# Substitutions in an antibody Fv against a head-tail adaptor

The surface covered by this antibody Fv was a patch of strands and loops on a head-tail adaptor from an unclassified Novosphingobium. It mixed acidic and basic side chains with small hydrophobic ones and exposed backbone. All structures and binding effects described here were predicted by computation, not measured.

Target sequence: MIAGRLTMRAAIERNEATGSDAWNAPAAPVFVSIGEPVACFIWSEKAADLVDGGKNAETETYRALFALAAPIQPRDVITTVKNRAGVEVLPGRIEIMGPIQRKHTHLECNLRRIS

Starting Fv: VH: EVQLVESGGGLVQPKGSLKLSCAASGFTFSNFNMNWVRQAPGKGLEWVARIRSRIVSYATYYADSVKDRFTISRDDSQSMLYLQMNNLKTEDTAMYYCVREPLTSPSYSDEEKTRYWGQGTLVTVSA VL: DIQMTQSTSSLSASLGDRVTISCRASQDIFALLNWYQQKPDGTVKVLIYYANQLASGVPSRFSGSGSGTDYSLTISNLEQEDIATYFCQQTESDPFTFGGGTKLEIK

Modelled complex:
Amino acid sequence: MIAGRLTMRAAIERNEATGSDAWNAPAAPVFVSIGEPVACFIWSEKAADLVDGGKNAETETYRALFALAAPIQPRDVITTVKNRAGVEVLPGRIEIMGPIQRKHTHLECNLRRIS
Amino acid sequence: EVQLVESGGGLVQPKGSLKLSCAASGFTFSNFNMNWVRQAPGKGLEWVARIRSRIVSYATYYADSVKDRFTISRDDSQSMLYLQMNNLKTEDTAMYYCVREPLTSPSYSDEEKTRYWGQGTLVTVSA
Amino acid sequence: DIQMTQSTSSLSASLGDRVTISCRASQDIFALLNWYQQKPDGTVKVLIYYANQLASGVPSRFSGSGSGTDYSLTISNLEQEDIATYFCQQTESDPFTFGGGTKLEIK
Repeated sequence: MIAGRLTMRAAIERNEATGSDAWNAPAAPVFVSIGEPVACFIWSEKAADLVDGGKNAETETYRALFALAAPIQPRDVITTVKNRAGVEVLPGRIEIMGPIQRKHTHLECNLRRIS
Repeated sequence: EVQLVESGGGLVQPKGSLKLSCAASGFTFSNFNMNWVRQAPGKGLEWVARIRSRIVSYATYYADSVKDRFTISRDDSQSMLYLQMNNLKTEDTAMYYCVREPLTSPSYSDEEKTRYWGQGTLVTVSA
Repeated sequence: DIQMTQSTSSLSASLGDRVTISCRASQDIFALLNWYQQKPDGTVKVLIYYANQLASGVPSRFSGSGSGTDYSLTISNLEQEDIATYFCQQTESDPFTFGGGTKLEIK
């Protein structure tokens, strides 16, 4: 079952700063927790991103599965990922990229590491 | 100082209705998910209902024992949490606690990462 | 629903003792487990979150451990004010269920 595959728990923040200031510039971001960690499974993939003759230069990319009910949106930020033992396994901040694909039993999306 | 103060408990007959309130202060109420938890006399703790924060569109969740009879709601402008209880049963007799969920990211203060409980309000359902 | 079981409902110990309270979940809860202290007057406070993280303002004689389905709360150097009922709770999935509680008495 998909629940048995979702072996990680991710703490997630969302930018609450919506709209623009009085000068039509985007408001500065304000990230706020969305609550208890969400069930997920995150893995890295390697992709060739050189076109100049080498296939071995690689950018590590991440993909994720989330529970169908996970309240995630594009541009949400993962701040902590813990495994079954409660041990942190992915350092740093990781952005959820759109589109979030709704599958029959789960959500699936790309992730990228932020700064 | 974080404070959660429940009110609205009392004596009510079966099939009656009662609305509980929880007045929150000392924190930005709209940022936090909120829960009701109850404890029947001499018994353990039972989770009752949850309402998420504004950023996750106030989604609500209920224990099966109260689904379709209880409604959790909030008014962020007044920093109030509510529990509307309809069609009350004697097994709903309990102390009802208002509980604030923590924020979970490492950058939050110790206070924001703390789960706080109110002192409770007693609901007695008897014929 | 995830059932939480505290096999010991009542425990008696002497001042200065080390006591351990157990909590078992019916399925993996991924260390999403809290420990609460409920005093005789009914007031409740969190002691431990994420199975082993000490909540702010809680004495270091309290500690939590465990993973998967098996968790425990340890109280070292037992003091008079530790007379209370101790509950575990999982927050892995709704409903956020509690254990039945363990009442701790001194003597």

Binder residues are labelled HC (heavy chain) or LC (light chain), and unlabelled residues belong to the target. Numbering runs sequentially along each chain.

In the starting model, the HC loops lay along target residues V32 to E36 and reached E13, R14, E16 and T79. The LC met T7, R9, P37 and R84. Each variant was built on the best design so far, called the template, and compared with it.

## HC R54F/LC F30L

Against the target, the HC R54F/LC F30L form was predicted to perform far worse than the template. HC R54 had formed a salt bridge with E16, while LC F30 had rested against T7, R9 and R84. The variant could not be placed reliably. Losing either the charge or the broad aromatic face might have been responsible, and both substitutions were discarded.

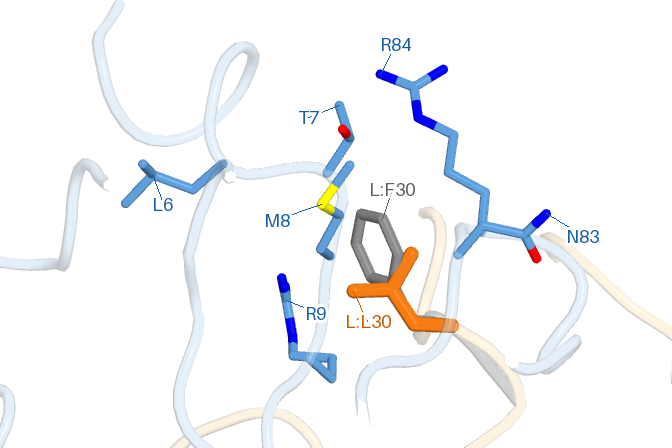
LC F30L is laid onto the template's pose near target T7, R9 and R84, with the old side chain gray, the new one orange and target residues blue. These views use one predicted model apiece and draw its polar contacts as dashes; the text goes by what most predictions agree on, which may be fewer bonds.

## HC N31R

Against the template, HC N31R likely won on predicted binding. The asparagine in CDR-H1 had touched V32. Arginine kept that contact and added a salt bridge to E16, although HC I55 lost its contact with I34. A long cationic side chain apparently suited a site where a hydrophobic residue lay near an acid. This variant became the template.

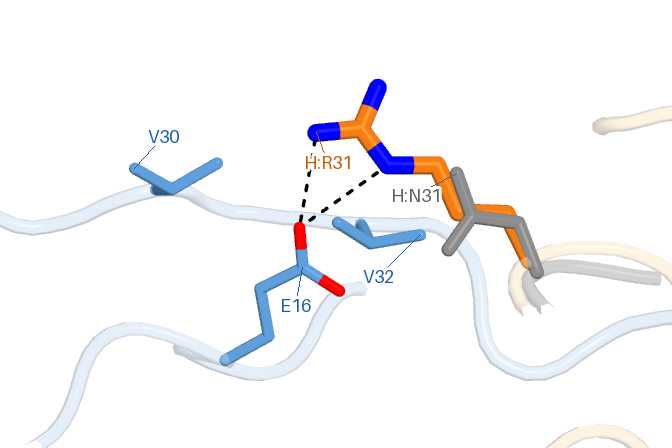
HC N31R is shown with target E16, V30 and V32.

## HC R31V/LC D28T

The HC R31V/LC D28T variant was modelled as a much weaker binder than the template and was dropped. HC R31 had paired with E16, and LC D28 with R84. No dependable structure emerged, but neither neutral replacement could form a salt bridge. The cost of each could not be separated.

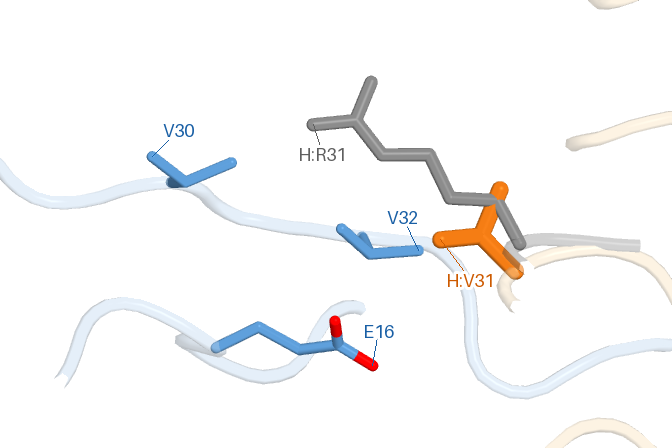
HC R31V is shown beside target E16, V30 and V32.

## HC S105Q/HC Y108F

The HC S105Q/HC Y108F form performed far worse than the template in the prediction. In CDR-H3, HC S105 had hydrogen-bonded to E13 and T79, and HC Y108 to the backbone of S33. The new arrangement was uncertain. Glutamine may have been too long for the serine's place, or the missing tyrosine hydroxyl may have mattered. The template was retained.

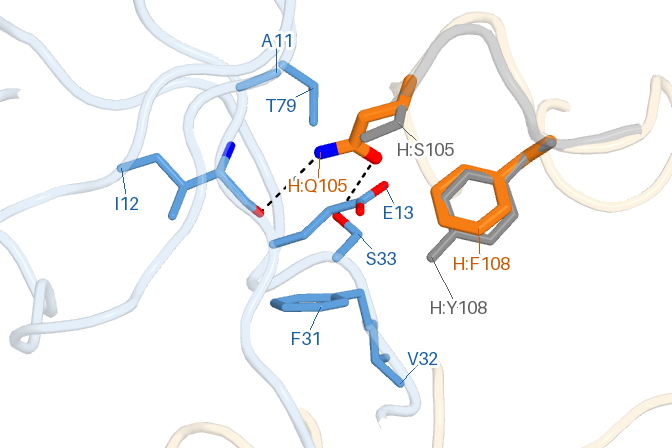
HC S105Q/HC Y108F is shown among target E13, F31, S33 and T79.

## HC R31K

Against the template, HC R31K likely lost on computed binding, and by a wide margin. Lysine preserved the charge that had engaged E16, yet the variant had no well-defined binding position. Charge alone therefore seemed insufficient. Arginine's longer reach and flat guanidinium group may have let it meet E16 while lying against V32. HC R31 stayed.

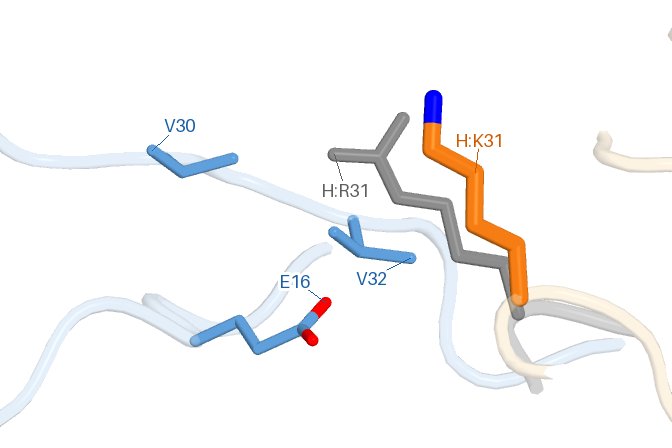
HC R31K is shown with target E16, V30 and V32.

## HC R115K

The HC R115K variant was predicted to be a far weaker binder than the template. HC R115 had made a salt bridge with E36, which also lay near the like-charged HC E101. Lysine may have fitted this acidic cluster less well, although the modelled complex was too uncertain to confirm that. The arginine was kept.

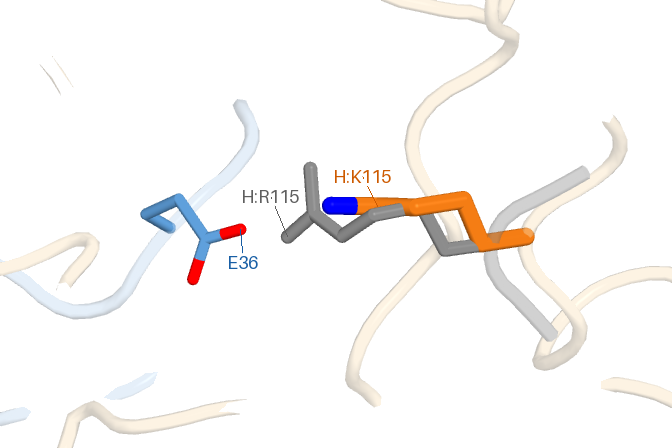
HC R115K is shown beside target E36.

## HC I55V/HC T104Y

Against the target, the HC I55V/HC T104Y form was computed to perform better than the template. In CDR-H2, valine gave up the backbone hydrogen bond that isoleucine had made to R14, but still touched R14 and E16 and now met V32.

HC Y104 kept its backbone bond to S33 and traded threonine's other hydrogen bonds, to S33 and the G35 backbone, for packing along G35, E36 and P37. A ring could plausibly cover this loop well, though neither substitution was tested alone. Both entered the template.

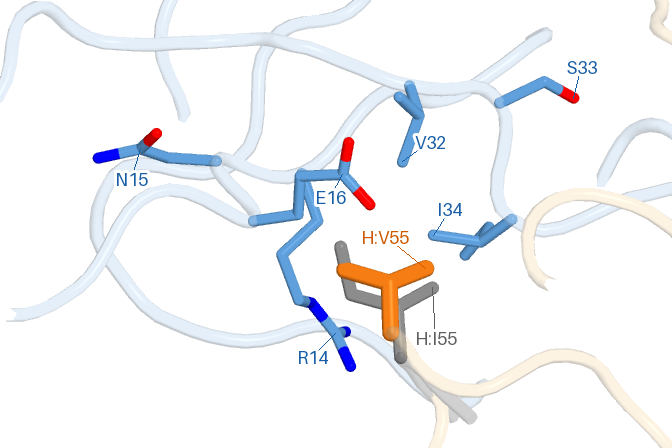
HC I55V is shown with target R14, E16, V32 and I34.

## HC L103D/LC Y50M

Against the template, HC L103D/LC Y50M likely lost heavily on predicted binding. HC L103 had lain against S33, and LC Y50 against K82. The new contacts could not be established. Aspartate may have been costly to shield from water, while methionine removed a ring suited to lying along a lysine side chain. Neither was carried forward.

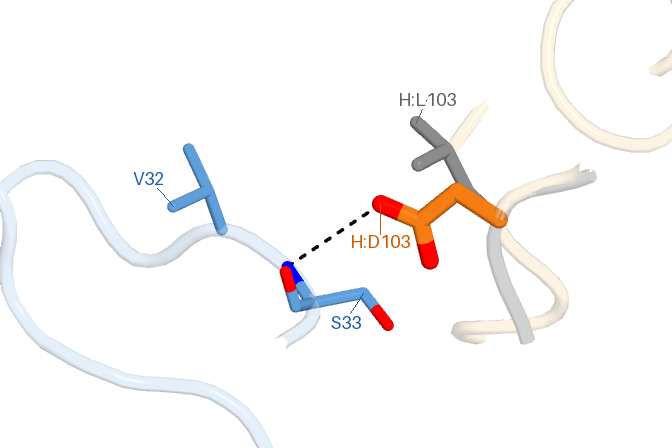
HC L103D is shown near target V32 and S33.

## HC V55A/HC Y108R

The HC V55A/HC Y108R variant was a much weaker binder than the template in the model. Alanine regained the backbone bond to R14 but no longer reached E16 or V32. HC R108 exchanged tyrosine's contacts with S33 for a salt bridge to E13 and a hydrogen bond to the F31 backbone.

Elsewhere, HC S53 bonded to the S33 backbone, and HC Y104 and HC R115 to E36. However, the salt bridges from HC R31 to E16 and from HC R50 to E36 disappeared, as did the backbone bond from HC Y104 to S33. The new polar contacts apparently did not repay the losses, and the template stood.

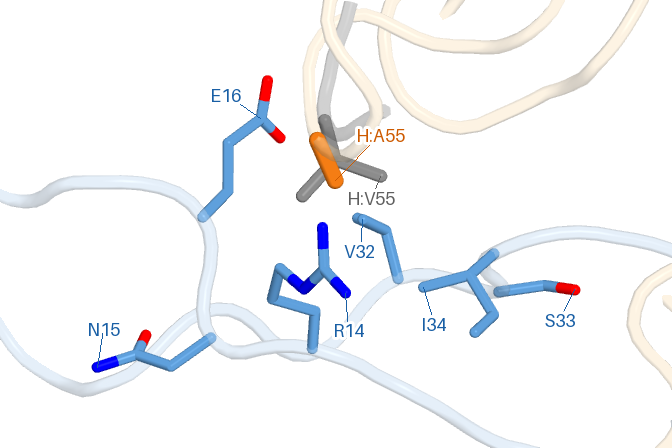
HC V55A is shown with target R14, E16 and V32.

## HC N33I/LC F96Y

The HC N33I/LC F96Y form was predicted to perform on a par with the template. HC N33 had hydrogen-bonded to the I34 backbone, whereas isoleucine only grazed I34, G35 and E36. LC Y96 turned phenylalanine's marginal contact with E36 into a hydrogen bond. HC V55 also reached I34, while HC Y104 lost its backbone bond to S33. Gains and losses seemed to cancel, and the pair was not adopted.

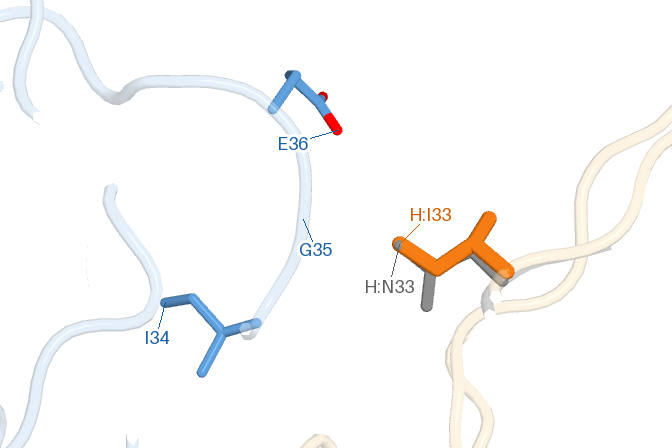
HC N33I is shown beside target I34, G35 and E36.

## HC N33F

Against the template, HC N33F likely tied on modelled binding. The ring lay against I34 and G35 in place of asparagine's hydrogen bond. HC Y108 gained a bond to E13, but HC R52 lost its bond to the I34 backbone, HC Y104 its backbone bond to S33, and HC S105 its packing against E13. The exchange appeared to be an even one, so HC N33 remained.

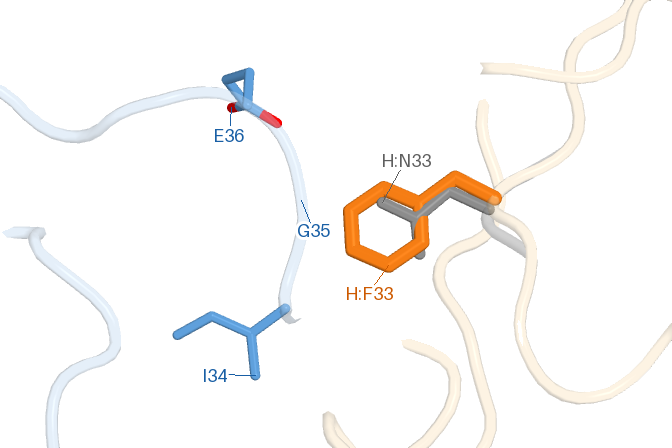
HC N33F is shown with target I34, G35 and E36.

## HC S105W/LC F30E

The HC S105W/LC F30E variant was computed to be a far weaker binder than the template and was set aside. It yielded no trustworthy complex. Tryptophan may have crowded E13 and T79, where serine had fitted. Glutamate offered a charge complementary to R9 and R84 but removed the ring that had covered them and T7. Either change could have caused the decline.

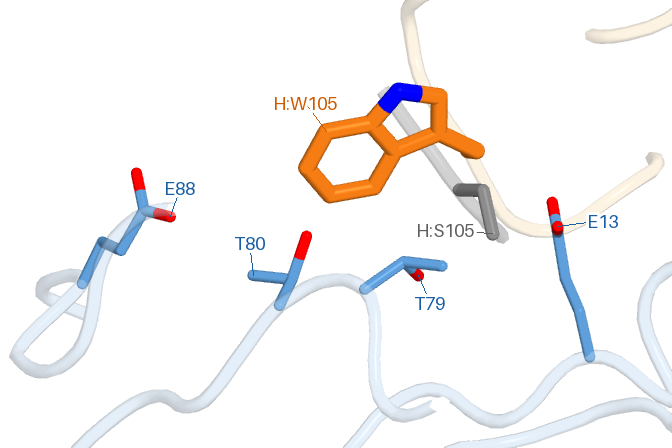
HC S105W is laid onto the template's pose near target E13, T79, T80 and E88.

## HC N33Q/HC Y104V

Against the target, the HC N33Q/HC Y104V form was expected to perform about as well as the template. Glutamine touched G35 instead of bonding to the I34 backbone. Valine kept the backbone bond to S33 and contact with G35 and P37, but not E36.

HC R115 replaced HC R50 as the salt-bridge partner of E36, HC V55 bonded to R14, and HC V56 met P71, while HC S105 lost packing against E13 and T79. A ring at HC position 104 thus seemed dispensable in this setting. The template was unchanged.

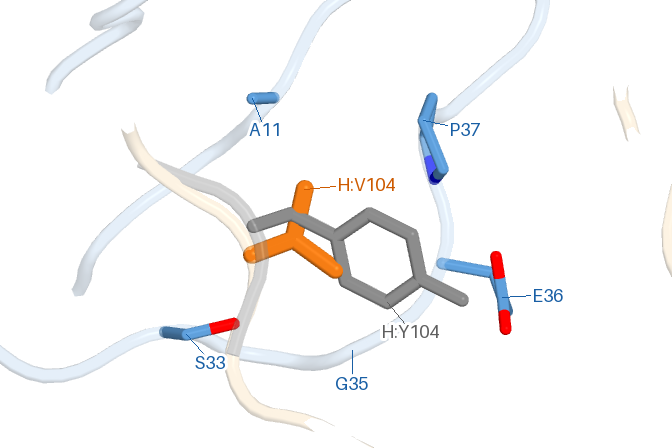
HC Y104V is shown with target S33, G35, E36 and P37.

## HC V55L/HC L103F

Against the template, HC V55L/HC L103F likely won on predicted binding. HC L55 retained valine's contacts with R14, E16 and V32, added I34 and restored the backbone bond to R14. HC F103 extended the old contact with S33 to include V32.

HC V56 reached P71, and HC Y108 bonded to E13 as HC S105 released it. HC Y104 lost its backbone bond to S33. Fuller hydrophobic coverage around V32 and I34 was a plausible explanation, although the credit belonged to the pair. Both were kept.

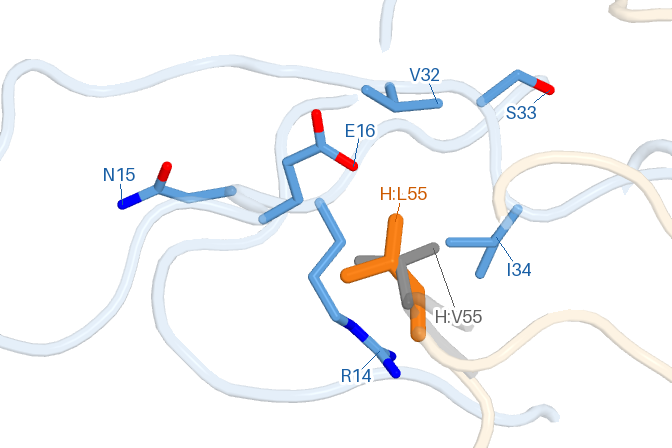
HC V55L is shown with target R14, E16, V32 and I34.

## The resulting design and the target's preferences

The best design carried HC N31R/I55L/L103F/T104Y with an unchanged LC. It was predicted to bind far better than the starting Fv, and its interface was modelled with confidence.

Final Fv: VH: EVQLVESGGGLVQPKGSLKLSCAASGFTFSRFNMNWVRQAPGKGLEWVARIRSRLVSYATYYADSVKDRFTISRDDSQSMLYLQMNNLKTEDTAMYYCVREPFYSPSYSDEEKTRYWGQGTLVTVSA VL: DIQMTQSTSSLSASLGDRVTISCRASQDIFALLNWYQQKPDGTVKVLIYYANQLASGVPSRFSGSGSGTDYSLTISNLEQEDIATYFCQQTESDPFTFGGGTKLEIK

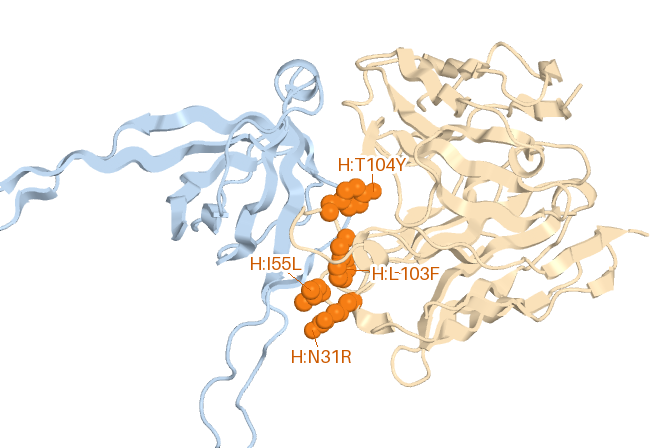
The final complex is shown with the target pale blue, the binder pale orange and the side chains that differ from the start as orange spheres.

The predictions favored hydrophobic coverage of the target from V32 to P37, supplied by HC L55, HC V56, HC F103 and HC Y104. HC position 33 was tolerant, and valine at HC position 104 was accepted in one pairing. Around this centre lay complementary charges: HC R31 and HC R54 at E16, HC R115 at E36, LC D28 at R84 and LC E92 at R9. Single substitutions clearly favored arginine over lysine at HC positions 31 and 115.

The remaining evidence came from paired substitutions and was less specific. It favored keeping a small polar residue at HC position 105, tyrosine at HC position 108 and aromatic rings at LC positions 30 and 50. It argued against removing the salt bridges to E16 and R84, shrinking HC position 55 to alanine, or replacing the hydrophobic side chain at HC position 103 or LC position 30 with an acid.